Interviewer: The target is an acyl carrier protein from Clostridia, and the binder is a helical minibinder of 70 residues.

The target sequence is MTAKDLRDRIESLCTHVLFEYNEKECGVDPFNAKHFDVWCGDDFMEAHSIDEVMKTPFFDGKALEDIVDLLENVEGM

The starting design is NREERFTRRSLEYLFRLADFIEKNPESLVGRYEALIKYIEKLEKDKDPEARKKAREIKRRVMKVWRALNQ

Computed backbone of the complex, before any changes:
């Protein structure tokens, strides 16, 4: 899975995405193009664009687009 | 197990999404068919409670869709 593939899946707004990172349960829940809930373990943020989802250093100080190869058990519809 | 966790998380997301759609009906435009298809997969889940919840979510989403088209 590439960063582009993950971005496209989230941006489609048809499904949520679940994954594991650094032994934590994480995910992205899309509601519309300007509202995404992003969570990882006990950490939470509201993102207002797909760029914010992909580029904010939320995941232990890393951006989602930079850690795609390290995600485990990626699930989504 | 991982399958049960995925079903639980999917239903939790879909309940919140249904709440959002009821408050923002225009967000359903262009995504209705895909969303219904996704919910219908959960209507076939092994767990009877998951199937019941999926049916409820489907009813809520369909109600919004009908209102948009009247």
């Amino acid at each position: 899975m590439t960063a582009k593939d993950l971005r496209d899946r989230i941006e489609s707004l048809c499904t949520h995405v679940l994954f594991e990172y650094n032994e934590k349960e994480c995910g992205v829940d899309p509601f519309n193009a300007k509202h995404f809930d992003v969570w990882c373990g006990d950490d939470f943020m509201e993102a207002h664009s797909i760029d914010e989802v992909m580029k904010t250093p939320f995941f232990d100080g890393k951006a989602l687009e930079d850690i795609v190869d390290l995600l485990e058990n990626v699930e989504g519809m | 197990n991982r399958e049960e966790r995925f079903t639980r998380r999917s239903l939790e997301y879909l309940f919140r999404l249904a709440d959002f759609i009821e408050k923002n009906p225009e967000s359903l435009v262009g995504r209705y068919e895909a969303l219904i298809k996704y919910i219908e997969k959960l209507e076939k889940d092994k767990d009877p409670e998951a199937r019941k919840k999926a049916r409820e979510i489907k009813r809520r989403v369909m109600k919004v869709w009908r209102a948009l088209n009247q």

Where does the binder sit?

Designer: Its first helix lies across target strands carrying Leu18, Phe31, Trp39 and several acidic residues. Its second meets the target's loop from Cys14 to His16 and the terminal Met77. All the structures and outcomes here are computed, with no measured affinities behind them.

Interviewer: Binder Leu35, in the second helix, has no consistent target contact. How would replacing leucine 35 with histidine change the interaction?

Designer: It is predicted to make little difference. His35 reaches target Cys14, while binder Arg31 loses its hydrogen bonds to the backbone of target Leu13 and Phe31. Gain and loss may cancel. The start remains the working design.

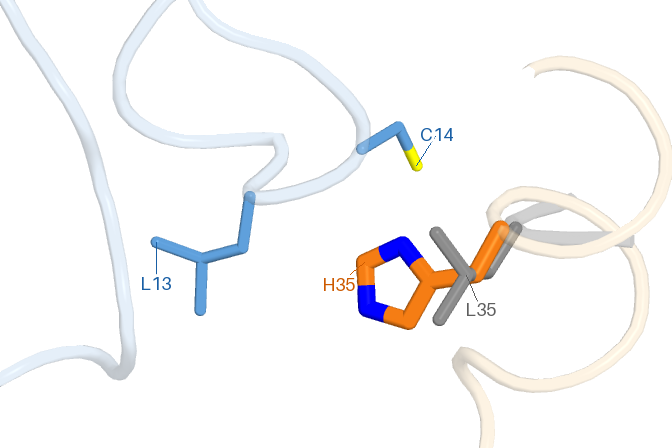
Leucine 35 to histidine, with the old side chain gray, the new one orange, and target Leu13 and Cys14 blue. Only one of the repeated predictions is pictured each time, with dashes for its possible hydrogen bonds; the description keeps to bonds found in a majority of the models.

Interviewer: In the same helix, Tyr38 rests against target Thr15, His16 and Met77, and hydrogen-bonds to His16. Predict the effect of tyrosine 38 to asparagine on complex formation.

Designer: Complex formation is predicted to be strongly favoured, and this mutant becomes the working design. Asn38 hydrogen-bonds to the backbone of target Cys14 and still touches Met77. Binder Ser10 and Leu14 now meet that methionine too, and binder Lys41 bonds to its backbone. Removing the ring probably lets both helices close around it.

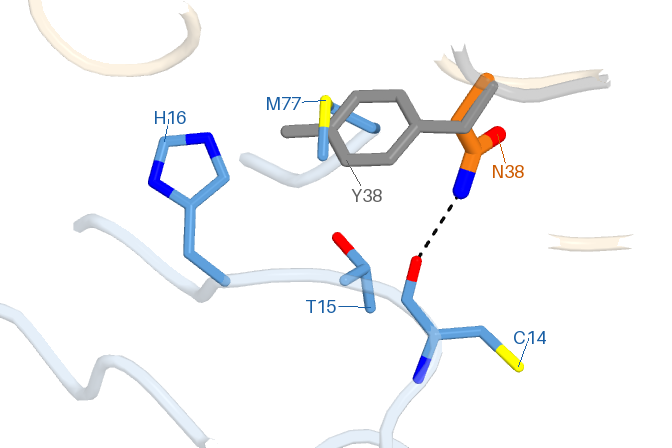
Tyrosine 38 to asparagine, with target Cys14, Thr15, His16 and Met77.

Interviewer: Early in the first helix, Arg2 hydrogen-bonds to target Asn73 and forms a salt bridge with Glu75. What happens if we go with arginine 2 to tyrosine?

Designer: Predicted binding gets weaker, so Arg2 stays. Tyrosine only grazes target Glu20 and Asn73. A neutral ring seems a poor substitute for a flexible, positive side chain beside this acidic patch.

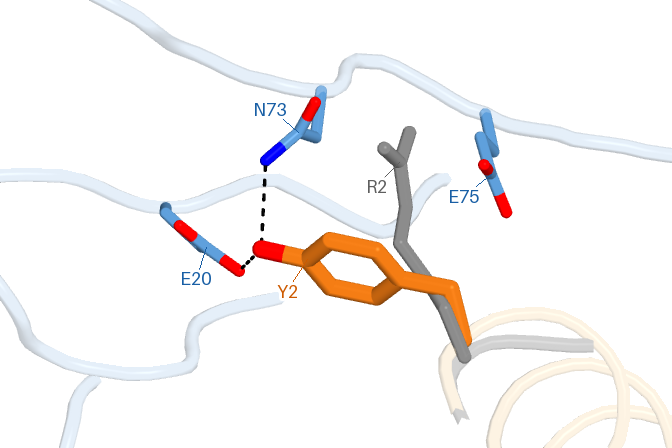
Arginine 2 to tyrosine, with target Glu20, Asn73 and Glu75.

Interviewer: Binder Asn38 contacts the target's Cys14 backbone and Met77. Does asparagine 38 to tryptophan sacrifice binding strength?

Designer: Yes, modelled strength drops, and Asn38 is kept. Tryptophan touches target Thr15, His16 and Met77, but the backbone bond goes. Binder Ser10 and Leu14 lose Met77, and binder Tyr13 loses Thr15, suggesting that the bulk disturbs the first helix's fit.

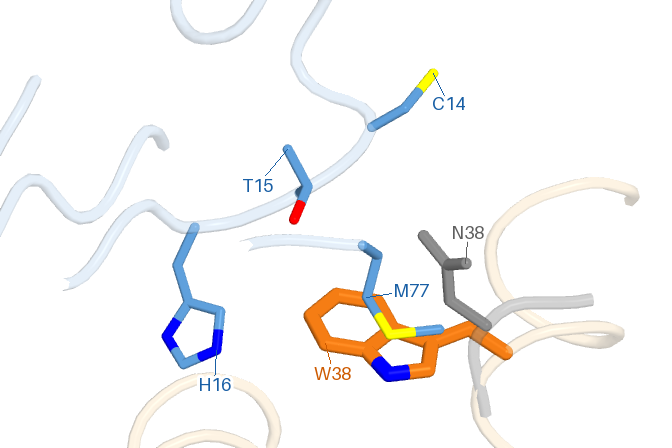
Asparagine 38 to tryptophan, with target Cys14, Thr15, His16 and Met77.

Interviewer: Binder Leu35 still lacks a steady partner. With Asn38 now present, tag leucine 35 to histidine as better, worse or a tie.

Designer: Better, by prediction, so His35 joins the working design. It touches target Cys14, and binder Arg31 again loses its backbone bonds, but this time Arg31 also settles against Cys14. That may tip the balance: a replacement's value can depend on its neighbours.

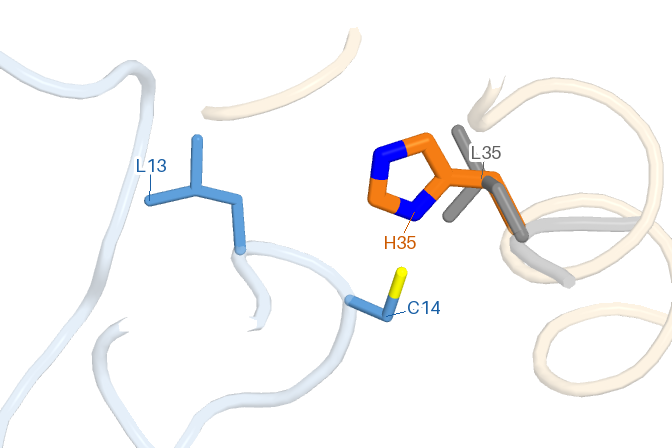
Leucine 35 to histidine, with target Leu13 and Cys14.

Interviewer: Back at binder Asn38, beside target Cys14 and Met77, how would asparagine 38 to histidine change the interaction?

Designer: It is expected to weaken it greatly, so asparagine stays. Histidine merely brushes target Thr15, His16 and Met77. The Cys14 bond disappears, as do the contacts of binder Ser10, Leu14 and Lys41 with Met77. Polarity alone seems insufficient without asparagine's size and geometry.

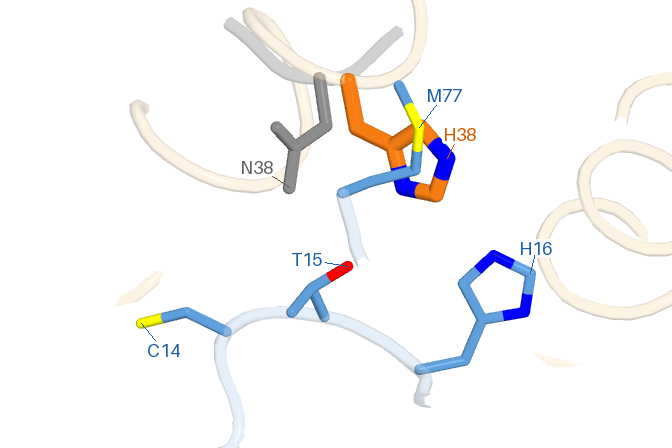
Asparagine 38 to histidine, with target Cys14, Thr15, His16 and Met77.

Interviewer: Ser27, in a binder loop, just skims target Phe31. What does serine 27 to aspartate do to complex formation?

Designer: It is predicted to leave it about the same, and Ser27 remains. Aspartate hydrogen-bonds to target Asn32, while target Met77 gains binder Tyr13 and loses binder Leu42. The new bond may only repay the cost of drawing a charge out of water.

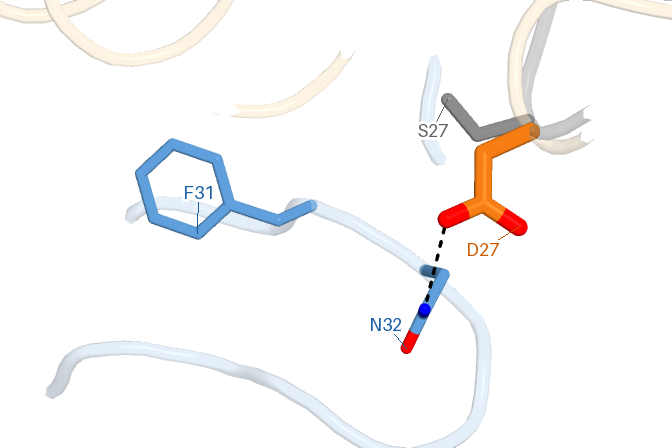
Serine 27 to aspartate, with target Phe31 and Asn32.

Interviewer: Phe6, in the first helix, lies against target Leu18, Glu75, Gly76 and Met77. What happens with phenylalanine 6 to arginine?

Designer: Computed binding is roughly unchanged, so Phe6 stays. Arginine keeps target Leu18, forms salt bridges with Glu20 and Glu75, and bonds to the Asn73 backbone. However, binder Arg2 loses its own bridge to Glu75, and packing around Met77 shifts. It looks like an even trade.

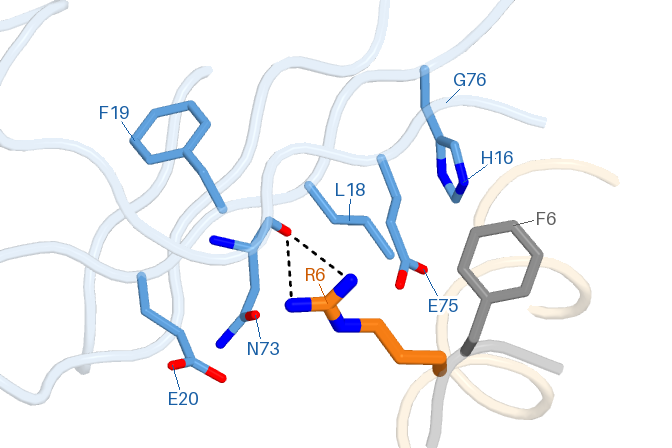
Phenylalanine 6 to arginine, with target residues including Leu18, Glu20, Asn73 and Glu75.

Interviewer: Met62, in the binder's third helix, makes no lasting target contact. Does methionine 62 to glutamine sacrifice strength?

Designer: No, predicted strength is preserved. Glutamine doesn't engage the target either, which probably explains it. The working design keeps Met62.

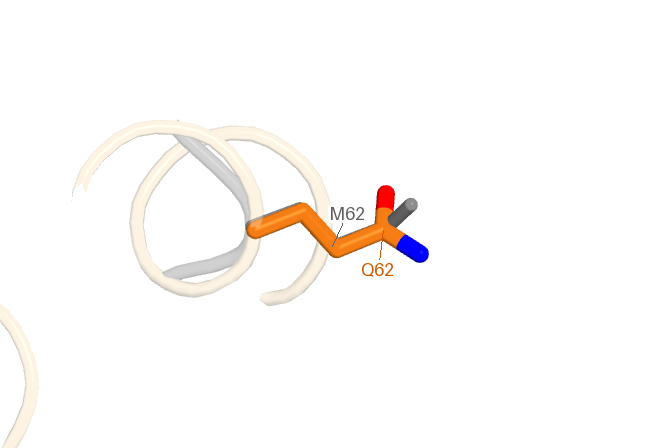
Methionine 62 to glutamine, with no target residue near enough to draw.

Interviewer: Binder Asn38 still meets target Cys14 and Met77. With His35 now in the binder, is asparagine 38 to tryptophan better, worse or a tie?

Designer: Far worse in the prediction, so Asn38 stays. Tryptophan touches target His16 and Met77 without the Cys14 bond. Binder Arg31 regains its backbone bonds, but binder Ser10, Tyr13 and Phe20 lose target Met77, Thr15 and His35, respectively. Again, the large ring appears to unsettle the first helix.

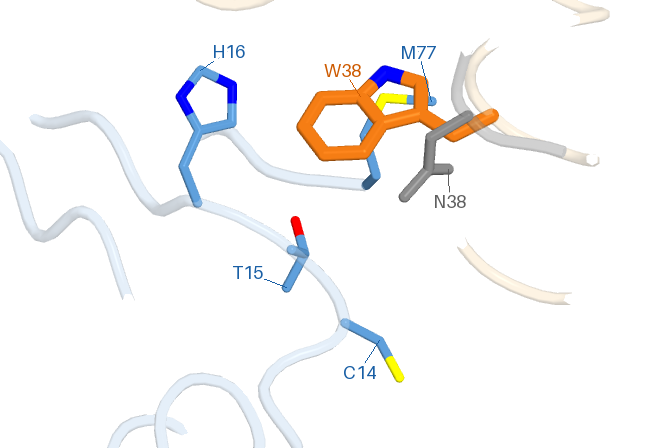
Asparagine 38 to tryptophan, beside target Cys14, Thr15, His16 and Met77.

Interviewer: Late in the first helix, Phe20 contacts the target's Phe31, Asn32 and His35. How would phenylalanine 20 to histidine change the interaction?

Designer: The prediction is that it would hardly change, and Phe20 is retained. Histidine stays against target Phe31 and hydrogen-bonds to Asn32, which may make up for its reduced packing.

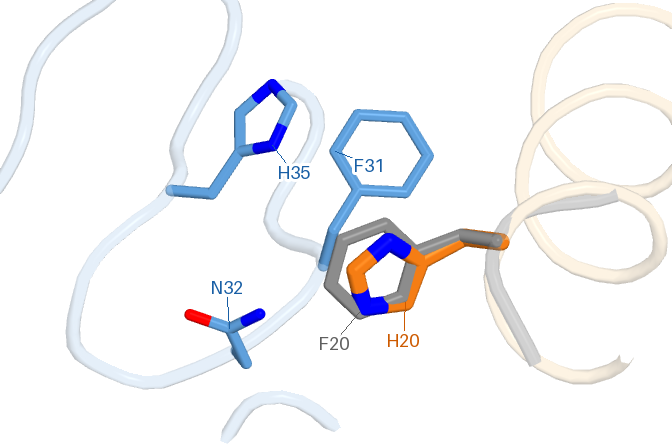
Phenylalanine 20 to histidine, with target Phe31, Asn32 and His35.

Interviewer: Return to binder Phe6, against target Leu18 and Glu75 through Met77. Predict the outcome of phenylalanine 6 to histidine.

Designer: Complex formation is predicted to be largely unaffected, so Phe6 stays. Histidine touches target Glu75 and bonds to the Gly76 backbone, perhaps offsetting the lost hydrophobic contact with Leu18 and Met77.

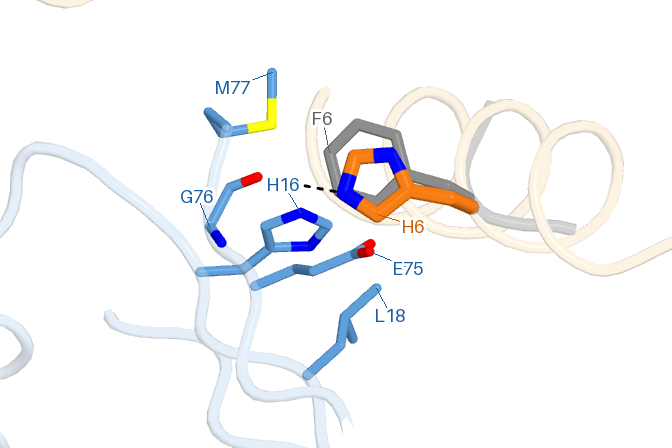
Phenylalanine 6 to histidine, with target Leu18, Glu75, Gly76 and Met77.

Interviewer: Midway along the first helix, Tyr13 nestles among target Thr15, His16, Asp29, Pro30 and Phe31, bonding to the Pro30 backbone. What happens with tyrosine 13 to glutamate?

Designer: Predicted binding gets much weaker, and Tyr13 stays. No reliable bound arrangement emerges, so the new contacts are unknown. Losing the ring and putting a negative charge near target Asp29 could both hurt.

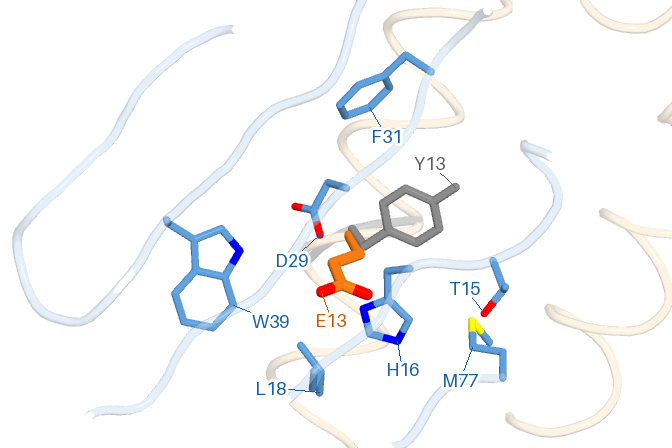
Tyrosine 13 to glutamate, overlaid on the working design's pose, with target residues including Thr15, His16, Asp29 and Phe31.

Interviewer: In that same pocket, does tyrosine 13 to leucine sacrifice strength?

Designer: Yes, much of the predicted strength is lost, so tyrosine is kept. This mutant can't be placed with confidence either. Since leucine is neutral, charge can't explain both results. The pocket probably needs tyrosine's broad ring, its hydrogen bond, or both.

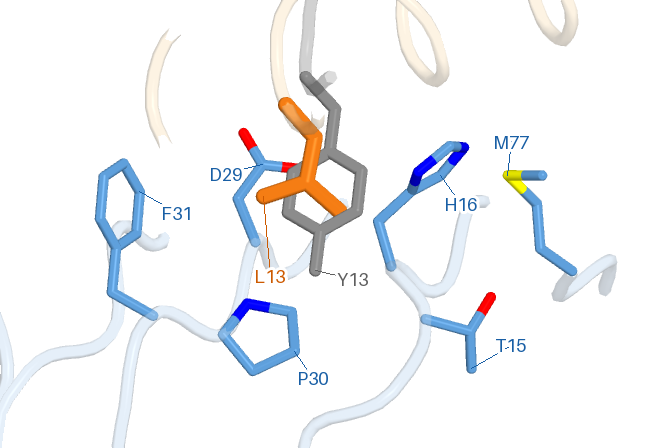
Tyrosine 13 to leucine, with target Thr15, His16, Asp29, Pro30 and Phe31.

Interviewer: Arg31, in the binder's loop, leans on target Leu13 and Cys14. Tag arginine 31 to tyrosine as better, worse or a tie.

Designer: A predicted tie, leaving Arg31 in place. Tyrosine covers the same residues, and binder Ser27 gains a hydrogen bond to target Asn32. This position seems to supply packing that either side chain can provide.

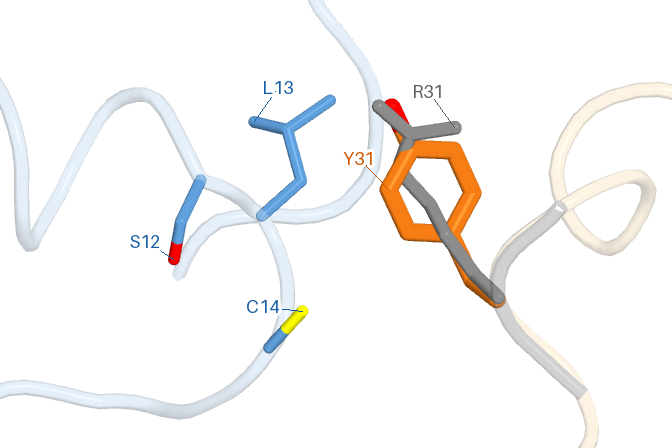
Arginine 31 to tyrosine, with target Ser12, Leu13 and Cys14.

Interviewer: Binder Phe6 spans target Leu18 and the end of the target chain. How would phenylalanine 6 to threonine change the interaction?

Designer: It is expected to stay much the same, and Phe6 remains. Threonine gives up the ring's packing but hydrogen-bonds to target Glu75. Here too, a polar contact may compensate.

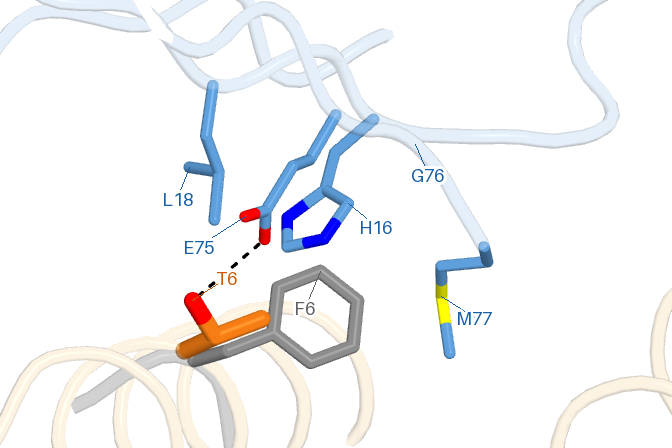
Phenylalanine 6 to threonine, with target Leu18, Glu75, Gly76 and Met77.

Interviewer: Ala34, in the second helix, sits against target Cys14. What happens if we go with alanine 34 to methionine?

Designer: Modelled binding gets weaker, so Ala34 stays. Methionine still touches that cysteine, but binder Arg31 and His35 no longer do. The longer side chain probably crowds them out.

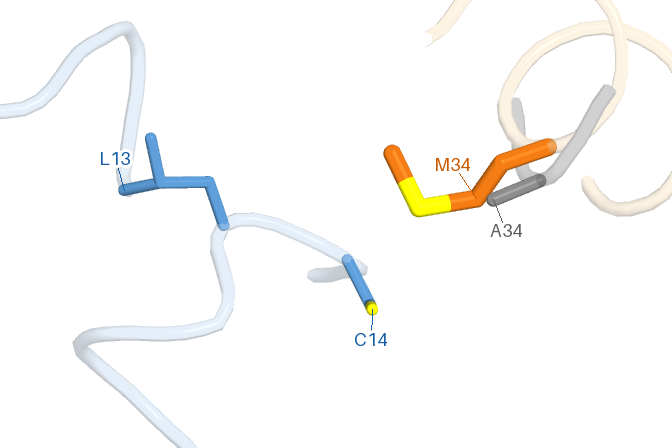
Alanine 34 to methionine, with target Leu13 and Cys14.

Interviewer: Ser10, in the first helix, hydrogen-bonds to target His16 and touches Met77. Does serine 10 to asparagine sacrifice strength?

Designer: Yes, computed strength falls sharply, and Ser10 is kept. Asparagine makes the same contacts, while binder Phe6 loses target Met77 and binder Arg31 loses target Cys14. Space may be tight, but these small changes don't explain so large a drop.

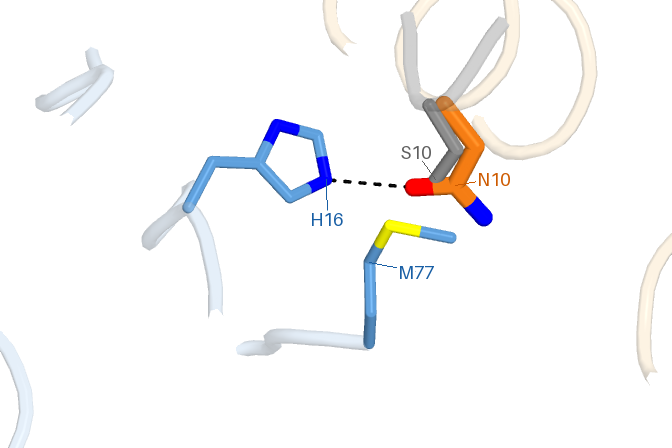
Serine 10 to asparagine, with target His16 and Met77.

Interviewer: One turn along, binder Leu14 also touches target Met77. Is leucine 14 to proline better, worse or a tie?

Designer: It is predicted to be far worse, so Leu14 stays. The mutant has no dependable placement on the target. Proline lacks the backbone hydrogen that a helix uses for bonding, so it likely distorts the main binding helix as well as removing leucine's contact.

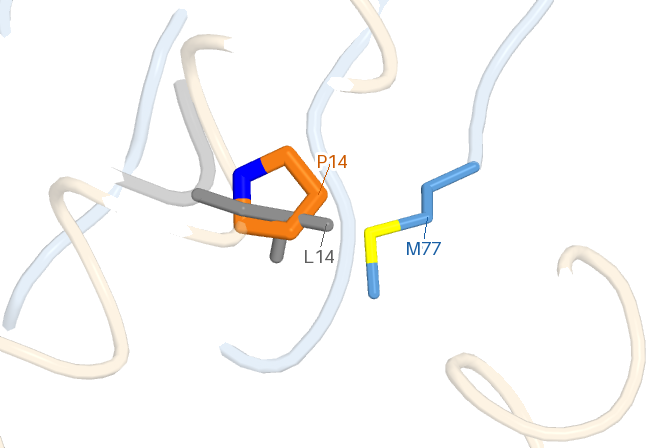
Leucine 14 to proline, with target Met77.

Interviewer: Which design comes out best overall?

Designer: The one carrying tyrosine 38 to asparagine and leucine 35 to histidine. It is predicted to bind far better than the start, with a confidently modelled interface.

Its sequence is NREERFTRRSLEYLFRLADFIEKNPESLVGRYEAHIKNIEKLEKDKDPEARKKAREIKRRVMKVWRALNQ

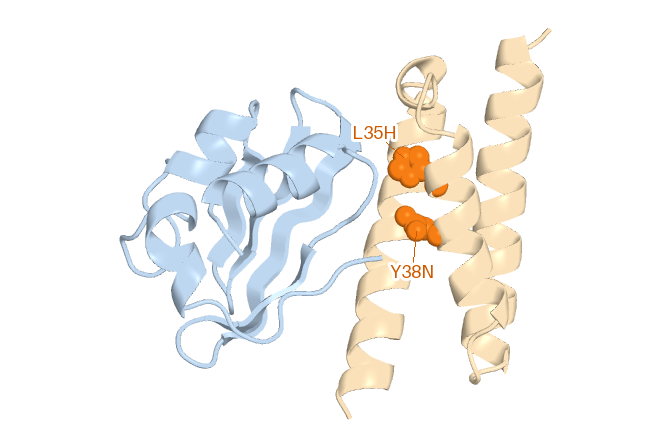
The final complex, with the target pale blue, the binder pale orange, and the replaced side chains, His35 and Asn38, as orange spheres.

Interviewer: What does this target want from a binder?

Designer: The predictions favour a close fit around target Met77 and the loop from Cys14 to His16. On the binder's first helix, that means aromatic Tyr13 bonding to the target's Pro30 backbone, small Ser10 beside target His16, helix-friendly Leu14 against Met77, and positive Arg2 near target Glu75. On the second, they favour compact Asn38 bonding to the target's Cys14 backbone, small Ala34, and His35 once Asn38 is present. Binder Arg5 and Arg16 also pair with target acids, though no mutant tests them.

Binder positions 6, 20, 27, 31 and 62 tolerate the replacements tried, but new polar contacts there bring no clear predicted gain. The changes to avoid are rings at 38, tyrosine at 2, larger side chains at 10 or 34, loss of Tyr13, and proline within the first helix.